Mutating an antibody Fv against an HTH DNA binding domain-containing protein

The starting design is an antibody Fv modelled against helices and loops of an HTH DNA binding domain-containing protein from Alphaproteobacteria. All structures and binding outcomes here are computed predictions, not measurements.

Target sequence: MEIACLTAMRHLDDIQAWSARAETMMAPLSGKTPPALRAVLTEWPVVSAPMAETLTGASRGAVQRNLAWMEAQGLICEVTGKECFRMWRAMP

Starting design: VH: QITLKESGPTLVKPTQTLTLTCTVSGFSVSRKSVNWIRQPPGKALEWLGVIFPGGIKLYNAAFMSRLTITKDNSKNQVVLTMNNMDPVDTATYYCAREDILPNSDYFDYWGQGTLVTVSS VL: DIQMTQSPSSLSASVGDRVTITCKASQDIYTKLAWYQQKPGKAPKLLIYDASTRFTGVPDRFSGSGYGTDFTFTISSLQPEDIATYFCQQDYRANDTFGQGTKLEIK

Co-folded model of the target and the binder:
């Protein structure tokens, strides 16, 4: 069983520090999807790709590519450990 | 038919707060982003900010200290509030719908615009 | 911010002429550029996105090209109804920026 990264970001300082780090790292990415996803991940403790699509209005492809990129950079981690309905959270 | 229409005062005094309402039909503000963009007379368009379907906002850094965008999904309205108006803020204000694709973001439908004059 | 510089600022041409407008970005924006037409007293209207893709319903006489920092908008055969101001917009950064516009008139 994979240990899910379930440590909740519970402190405003941690959220703000993550957001600043994410903004810097995501600066080379194009369009409004990167900053929109950063904002989604600061507001919601756990996010799925369909939820991010609904909240941003961005296409499925735009959302999935940006989430994959953010995970590869260590900005977010997948928390479900399941094959379907993957969920993501910010990594402080 | 997709339409957007800006409404609000056309004359504002310096230091006052501007409030503009964008009323949309033919789509839902719960499904598409709406942006505010202005055009000062004889100058280039300036992007002010966006509100996303989920209520998240992004603002142009040059304006973010005095700019607020909100919406009411049930009324299909987006509201721009801009504090401490100055004569340099005289412009035609537009609201515009945005389509966000993997490789491009574009403003596919615009309101007719409303001229806001800031003077004593 | 990415600065967008158009040339010329105004242009006079005859019906049937080929019209070319350029737009330069202050940094690499790849193909993240759109062209708009704005007729006097009207809202802007999208013509071209992703540098070269015509938006739905846009006549074939309108075209765009470019990559990186240098972009070109062309009307292959000018029509009387093409009197307007044309401007570019980059969508590479979230803070959209626009060219100052090119006013097109018919001789």
């Amino acid at each position: 069983m994979e240990i899910a990264c379930l440590t909740a970001m519970r402190h405003l300082d941690d959220i703000q520090a993550w957001s600043a780090r994410a903004e810097t790292m995501m600066a080379p990415l194009s369009g409004k999807t990167p900053p929109a996803l950063r904002a989604v991940l600061t507001e919601w403790p756990v996010v799925s790709a369909p939820m991010a699509e609904t909240l941003t209005g961005a296409s499925r492809g735009a959302v999935q590519r940006n989430l994959a990129w953010m995970e590869a950079q260590g900005l977010i981690c997948e928390v479900t450990g399941k094959e379907c309905f993957r969920m993501w959270r910010a990594m402080p | 038919q997709i339409t957007l229409k800006e409404s609000g005062p056309t004359l504002v005094k310096p230091t006052q707060t501007l409030t503009l309402t964008c009323t949309v039909s033919g789509f839902s503000v719960s499904r598409k982003s709406v942006n505010w963009i202005r055009q000062p007379p004889g100058k280039a368009l300036e992007w002010l900010g966006v509100i996303f379907p989920g209520g998240i906002k992004l603002y142009n850094a040059a304006f973010m200290s005095r700019l607020t965008i909100t919406k009411d999904n049930s009324k299909n309205q987006v509201v721009l509030t801009m504090n401490n108006m100055d004569p340099v803020d005289t412009a035609t204000y537009y609201c515009a719908r945005e389509d966000i694709l993997p490789n491009s973001d574009y403003f596919d439908y615009w309101g007719q615009g409303t001229l806001v004059t800031v003077s004593s | 911010d990415i600065q967008m510089t158009q040339s010329p600022s105004s242009l006079s041409a005859s019906v049937g002429d080929r019209v070319t407008i350029t737009c330069k970005a202050s940094q690499d924006i790849y193909t993240k550029l759109a062209w708009y037409q704005q007729k006097p007293g009207k809202a802007p209207k999208l013509l071209i996105y992703d540098a070269s893709t015509r938006f739905t319903g846009v006549p074939d006489r309108f075209s765009g090209s470019g990559y990186g920092t240098d972009f070109t908008f062309t009307i292959s055969s000018l029509q009387p109804e093409d009197i307007a101001t044309y401007f570019c917009q980059q969508d590479y950064r979230a803070n959209d920026t626009f060219g100052q516009g090119t006013k097109l008139e018919i001789k």

Numbering runs sequentially along each chain. Target K32 sits among heavy-chain W47, V50 and F52 and light-chain A94, forming salt bridges with heavy-chain E98 and light-chain D96. CDR-H2 lies against the target's P35 to V40 helix and L55 to G57, CDR-H3 reaches target A58 and S59, and CDR-L3 follows target A27 to G31.

What is the predicted verdict on light-chain D91E + Y92P + D96T? D91 grazes target G31, Y92 rests on target S30 and hydrogen-bonds to the P28 and G31 backbone, and D96 pairs with target K32.

Unfavorable: predicted binding is far weaker, and no reliable pose emerges. Proline lacks a backbone NH to donate and threonine lacks a charge, so either could be responsible, but the mutations are not separated.

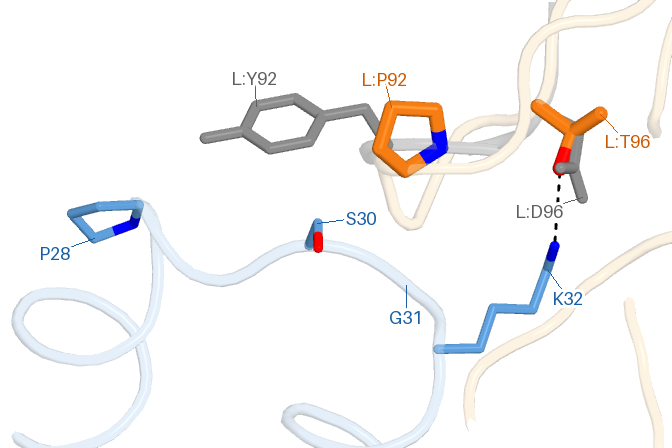
Light-chain Y92P + D96T near target P28, S30, G31 and K32, with old side chains gray, new ones orange and target residues blue. Here and below, any dashes link polar atoms that lie close in one sampled model; the discussion ignores those that don't recur across predictions.

Does predicted binding go down after heavy-chain S30T + I100L + P102D? Heavy-chain S30 has no steady contact, I100 touches target A58, and P102 touches target S59.

No, it goes up, and all three mutations are carried forward. L100 keeps target A58 and adds a backbone hydrogen bond with S59. D102 hydrogen-bonds to target S59 and forms a salt bridge with R65, while heavy-chain D105 settles against target G31. T30 makes no steady contact, so the CDR-H3 changes are the likelier cause.

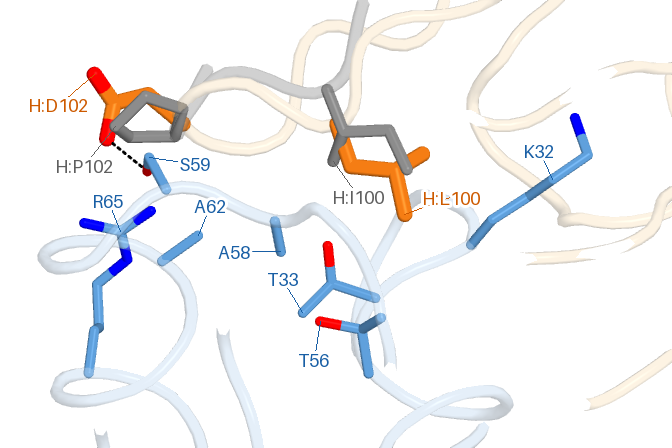
Heavy-chain I100L + P102D near target A58, S59 and R65.

Is heavy-chain S33L predicted to bind more strongly than the best design so far? This CDR-H1 serine only brushes target T56.

Yes, it appears to bind more strongly, and L33 is kept. Leucine only grazes target K32 and T56, and heavy-chain L100 loses its bond with target S59. The contacts do not explain the gain, though leucine may fill some empty space.

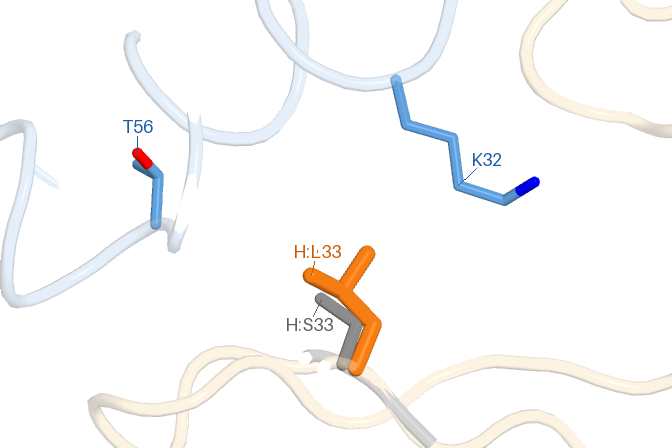
Heavy-chain S33L beside target K32 and T56.

What is the computed verdict on heavy-chain F52W + E98D + light-chain D91N? F52 lies against target K32, A36 and T56, E98 pairs with target K32, and D91 grazes target G31.

Unfavorable: expected binding is much weaker, with no dependable pose. Tryptophan may be too bulky, or the shorter aspartate may fall short of the lysine.

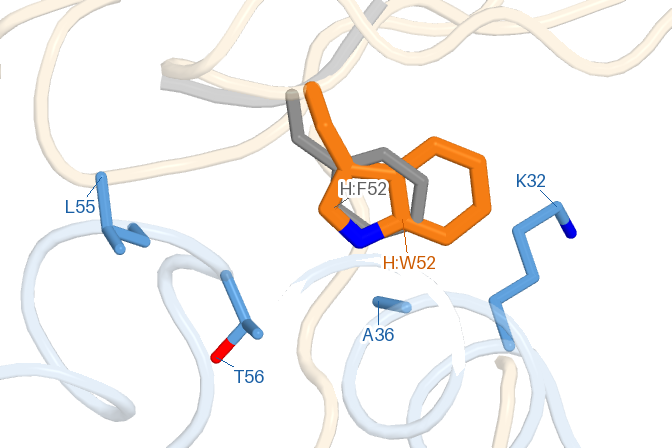
Heavy-chain F52W among target K32, A36, L55 and T56.

Does modelled binding fall after heavy-chain G54V + light-chain K32S + R93L? G54 shares a backbone hydrogen bond with target L55, light-chain K32 brushes target S30, and R93 bonds to the backbone of target A27.

Yes, it falls steeply, and the Fv cannot be placed with confidence. Glycine may allow a backbone shape that valine resists, although the light-chain mutations could also contribute.

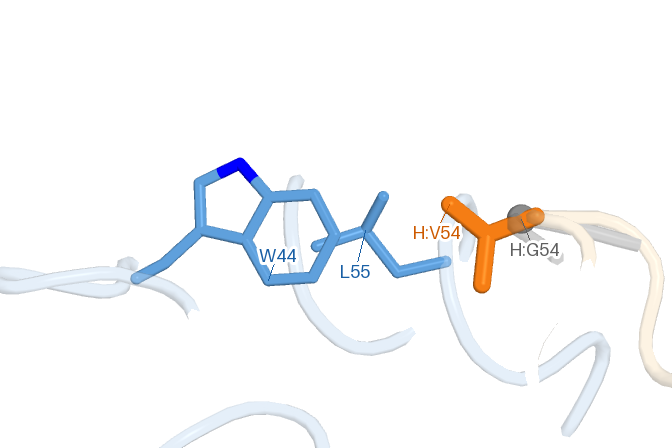
Heavy-chain G54V near target W44 and L55.

Is heavy-chain L33Y predicted to bind more strongly? The leucine lightly touches target K32 and T56.

No, it appears to bind far more weakly, so L33 stays. Tyrosine presses against both residues and hydrogen-bonds to the target T56 backbone, so the contacts alone would mislead. Leucine outperforms both serine and tyrosine, which suggests room for only a medium-sized side chain.

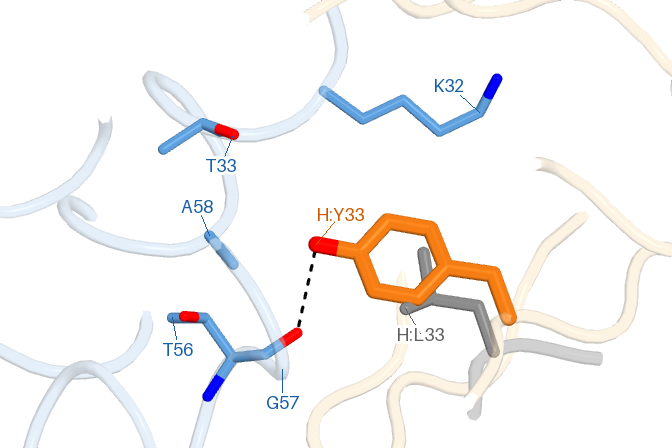
Heavy-chain L33Y near target K32, T56 and G57.

What is the predicted verdict on heavy-chain I56V + L58F + light-chain K32I? In the best design so far, I56 touches target V40 and L55, L58 touches target P35, and light-chain K32 grazes target S30.

Unfavorable: weaker predicted binding. V56 touches target A39 instead, F58 covers target P35 and A36, and I32 still grazes target S30. Light-chain A94 loses its contact with target K32. Resizing the side chains on the helix may shift how the Fv sits.

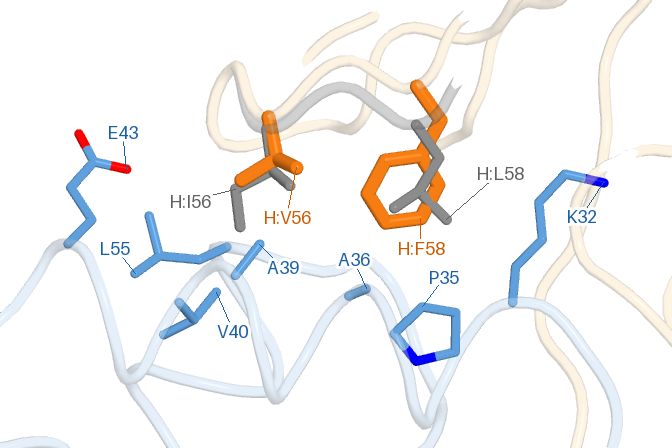
Heavy-chain I56V + L58F near target P35, A36, A39, V40 and L55.

Does expected binding drop after heavy-chain F52W + light-chain T31K? F52 contacts target K32, A36 and T56, while T31 has no lasting contact.

Yes, it drops sharply, leaving no trustworthy pose. F52W now fares badly with heavy-chain E98 intact, adding to the suspicion that its larger ring does not fit. T31K is not ruled out.

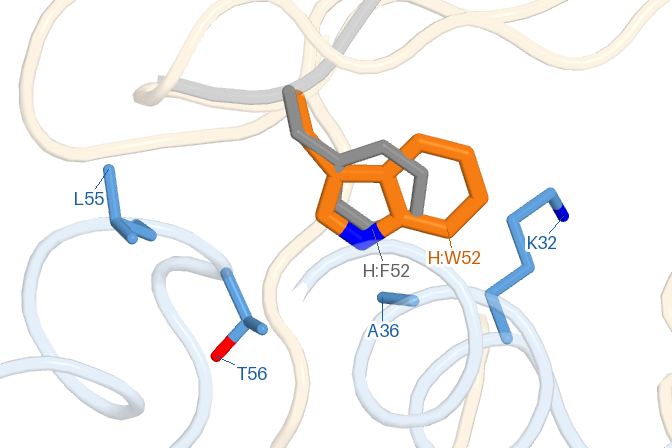
Heavy-chain F52W with target K32, A36, L55 and T56.

Is heavy-chain R31H + light-chain Y92F predicted to bind more strongly? R31 has no steady contact, while Y92 rests on target S30 and bonds to the P28 and G31 backbone.

No, it appears comparable, and neither mutation is kept. H31 grazes target G57. F92 loses the bond to target P28 but retains the other contacts, and light-chain R93 gains a bond to the target L29 backbone. The tyrosine hydroxyl seems dispensable, or its loss is offset.

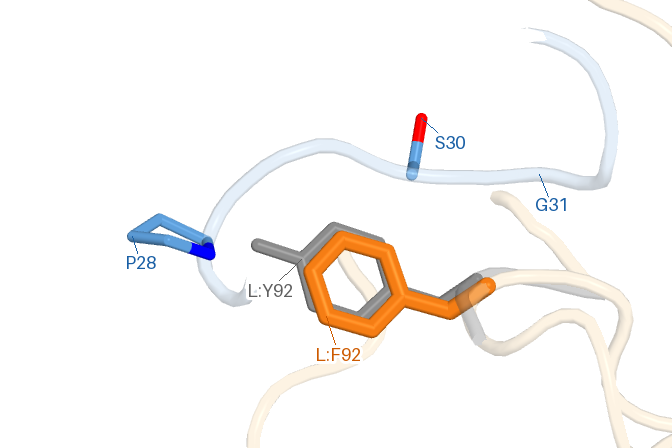
Light-chain Y92F beside target P28, S30 and G31.

What is the modelled verdict on heavy-chain N35Q + V50L? N35 just reaches target K32, and V50 sits against it.

Unfavorable: far weaker predicted binding. Both replacements touch the lysine as before, but heavy-chain L58 loses target P35. Each adds a carbon, which may crowd the pocket and displace the target helix.

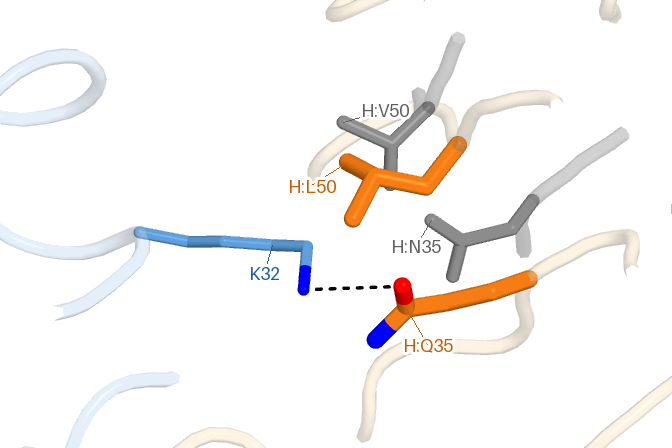
Heavy-chain N35Q + V50L around target K32.

Does computed binding go down with heavy-chain N35W alone? The asparagine makes only glancing contact with target K32.

Yes, by a wide margin, and no reliable pose remains. As with glutamine, the likely problem is too little room for a larger side chain.

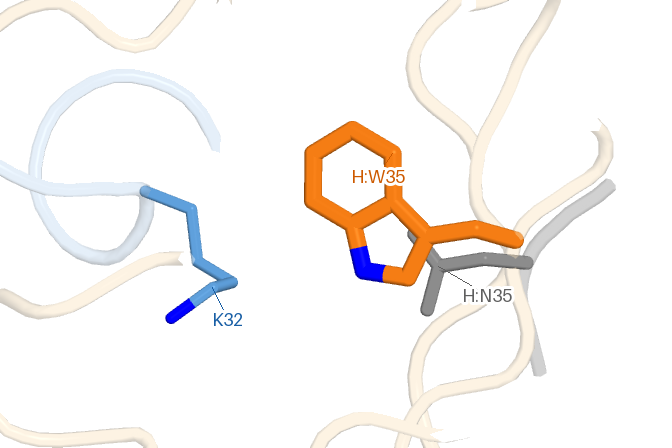
Heavy-chain N35W beside target K32.

Is light-chain R93I predicted to bind more strongly? The arginine hydrogen-bonds to the backbone of target A27.

No, it appears to bind more weakly. Isoleucine makes no steady contact. The lost bond may matter, or a hydrophobic, beta-branched residue may suit this part of CDR-L3 poorly.

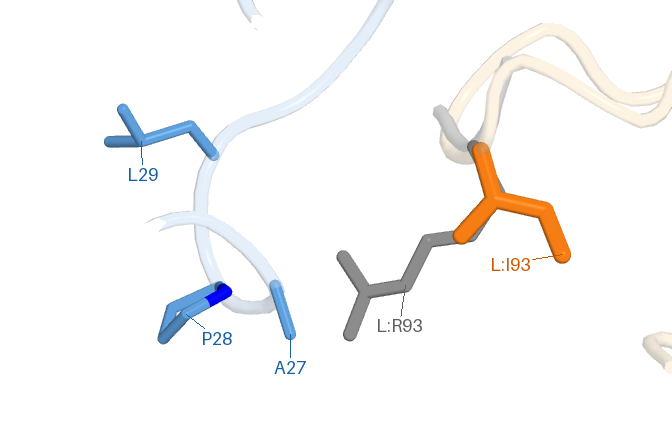
Light-chain R93I near target A27, P28 and L29.

What is the predicted verdict on heavy-chain D102L? The aspartate forms a salt bridge with target R65.

Indifferent: no real change in predicted binding, so D102 stays. L102 has no stable contact, but heavy-chain L101 now leans on target S59. The salt bridge may be worth little, as is common near solvent, or the new packing may compensate.

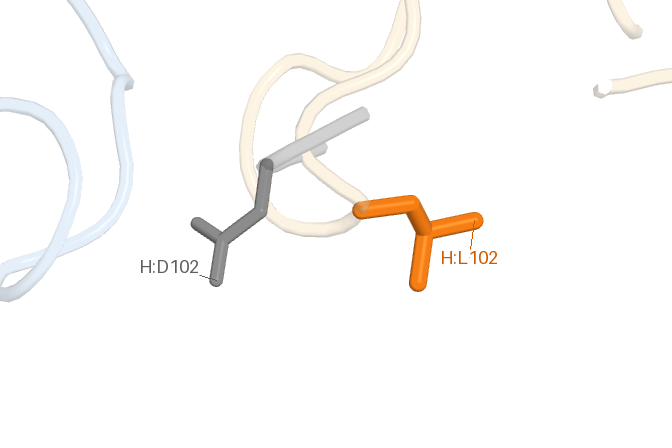
Heavy-chain D102L, with the old binder laid onto the new pose and no target residue close enough to draw.

Does predicted binding decline after light-chain K32N? This CDR-L1 lysine only skims target S30.

No, it stays level, and the mutation is not kept. Asparagine has no steady contact, suggesting that the lysine's light touch contributes little.

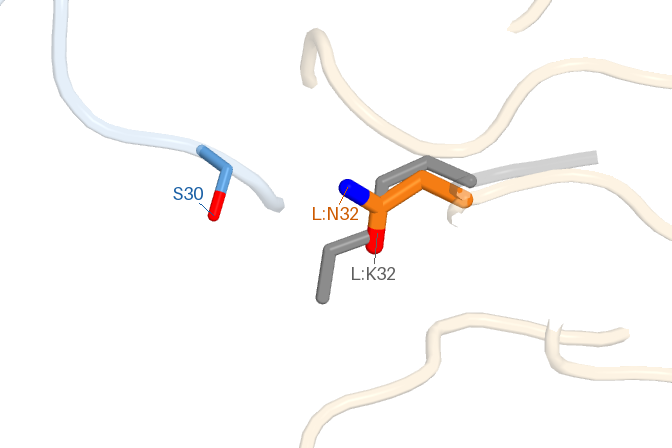
Light-chain K32N near target S30.

Is heavy-chain D105S + light-chain Y92L predicted to bind more strongly? D105 touches target G31 and bonds to the K32 backbone, while Y92 holds target P28, S30 and G31.

No, it appears to bind far more weakly, with no convincing pose. Both original residues grip the same target loop, and losing the aspartate, the aromatic ring or both probably loosens it.

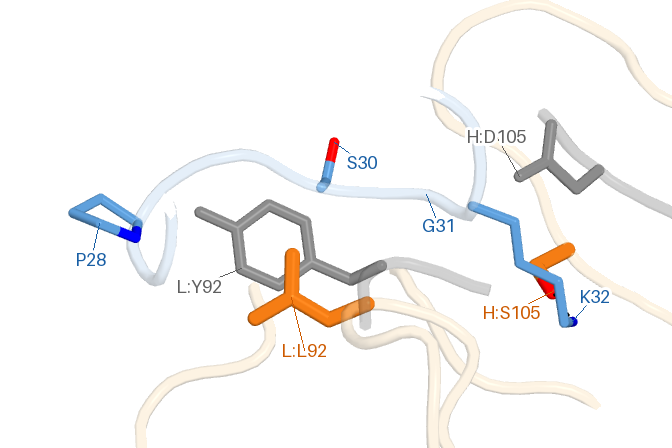
Heavy-chain D105S + light-chain Y92L near target P28, S30, G31 and K32.

What is the computed verdict on heavy-chain F52W + G54H + L100M? F52 contacts target K32, A36 and T56, G54 bonds with the target L55 backbone, and L100 touches target A58.

Unfavorable: much weaker expected binding, and the placement is uncertain. This matches the other designs that enlarge F52 or replace G54, though none isolates either change. The effect of methionine is unknown.

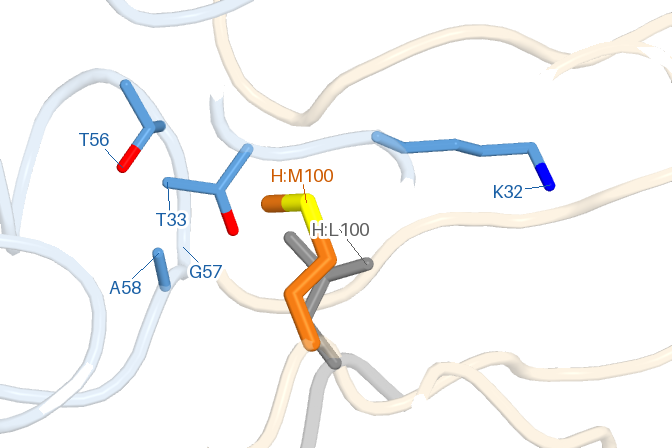
Heavy-chain L100M near target K32, T56 and A58.

Does predicted binding go down after heavy-chain D102P + light-chain R93S? D102 pairs with target R65, and R93 bonds to the target A27 backbone.

No, it goes up instead, and both are kept. The restored proline rests on target G61, and its backbone hydrogen-bonds to target R65. S93 has no steady contact. Heavy-chain L33 now meets target G57, while heavy-chain L100 touches target K32 and regains its backbone bond with S59. With those leucines present, proline may seat CDR-H3 better, and serine may suit CDR-L3 better than isoleucine does. Neither mutation can be credited alone.

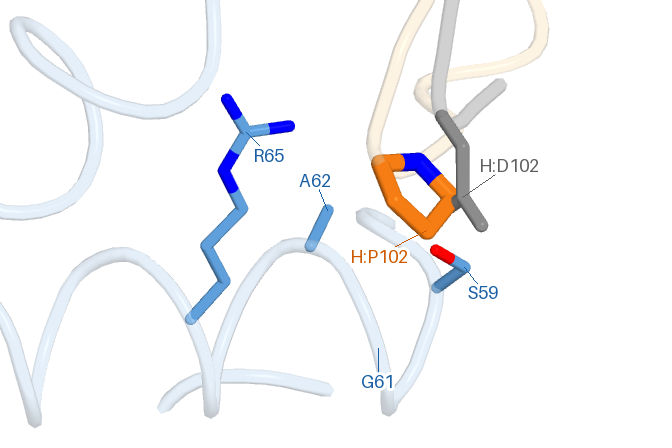
Heavy-chain D102P near target S59, G61, A62 and R65.

This design is the best overall, with a confidently modelled interface and far stronger predicted binding than the start. It carries heavy-chain S30T + S33L + I100L + light-chain R93S.

Final design: VH: QITLKESGPTLVKPTQTLTLTCTVSGFSVTRKLVNWIRQPPGKALEWLGVIFPGGIKLYNAAFMSRLTITKDNSKNQVVLTMNNMDPVDTATYYCAREDLLPNSDYFDYWGQGTLVTVSS VL: DIQMTQSPSSLSASVGDRVTITCKASQDIYTKLAWYQQKPGKAPKLLIYDASTRFTGVPDRFSGSGYGTDFTFTISSLQPEDIATYFCQQDYSANDTFGQGTKLEIK

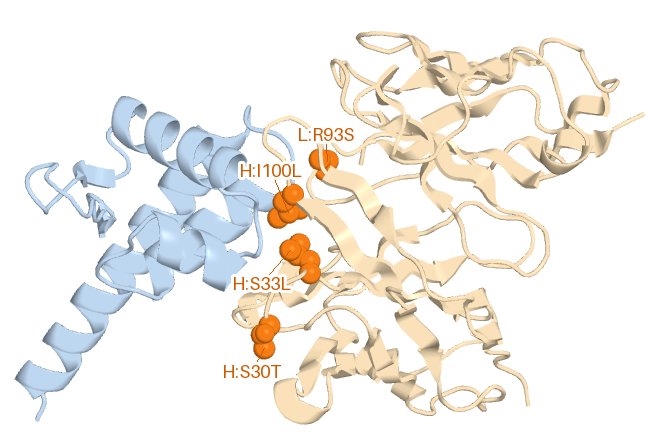
The whole final complex, with the target pale blue, the binder pale orange and side chains that differ from the start as orange spheres.

The predictions favor a snug pocket for target K32, lined by heavy-chain W47, V50, F52 and L100 and light-chain A94, with acidic heavy-chain E98 and light-chain D96 meeting its charge. Around it, they favor hydrogen bonds to the target backbone from heavy-chain G54, L100 and D105 and from an aromatic residue at light-chain 92. They also favor medium-sized aliphatic side chains: leucine at heavy-chain 33, and heavy-chain I56 and L58 on the target helix. A salt bridge to target R65 and a bond to target A27 appear optional, since the best design has proline at heavy-chain 102 and serine at light-chain 93.

The clearest things to avoid are tyrosine at heavy-chain 33, tryptophan at heavy-chain 35 and, less severely, isoleucine at light-chain 93. On the weaker evidence of combined mutations, the predictions also disfavor enlarging heavy-chain V50, F52 or G54, removing the ring at light-chain 92, and shortening or neutralizing the acids around target K32.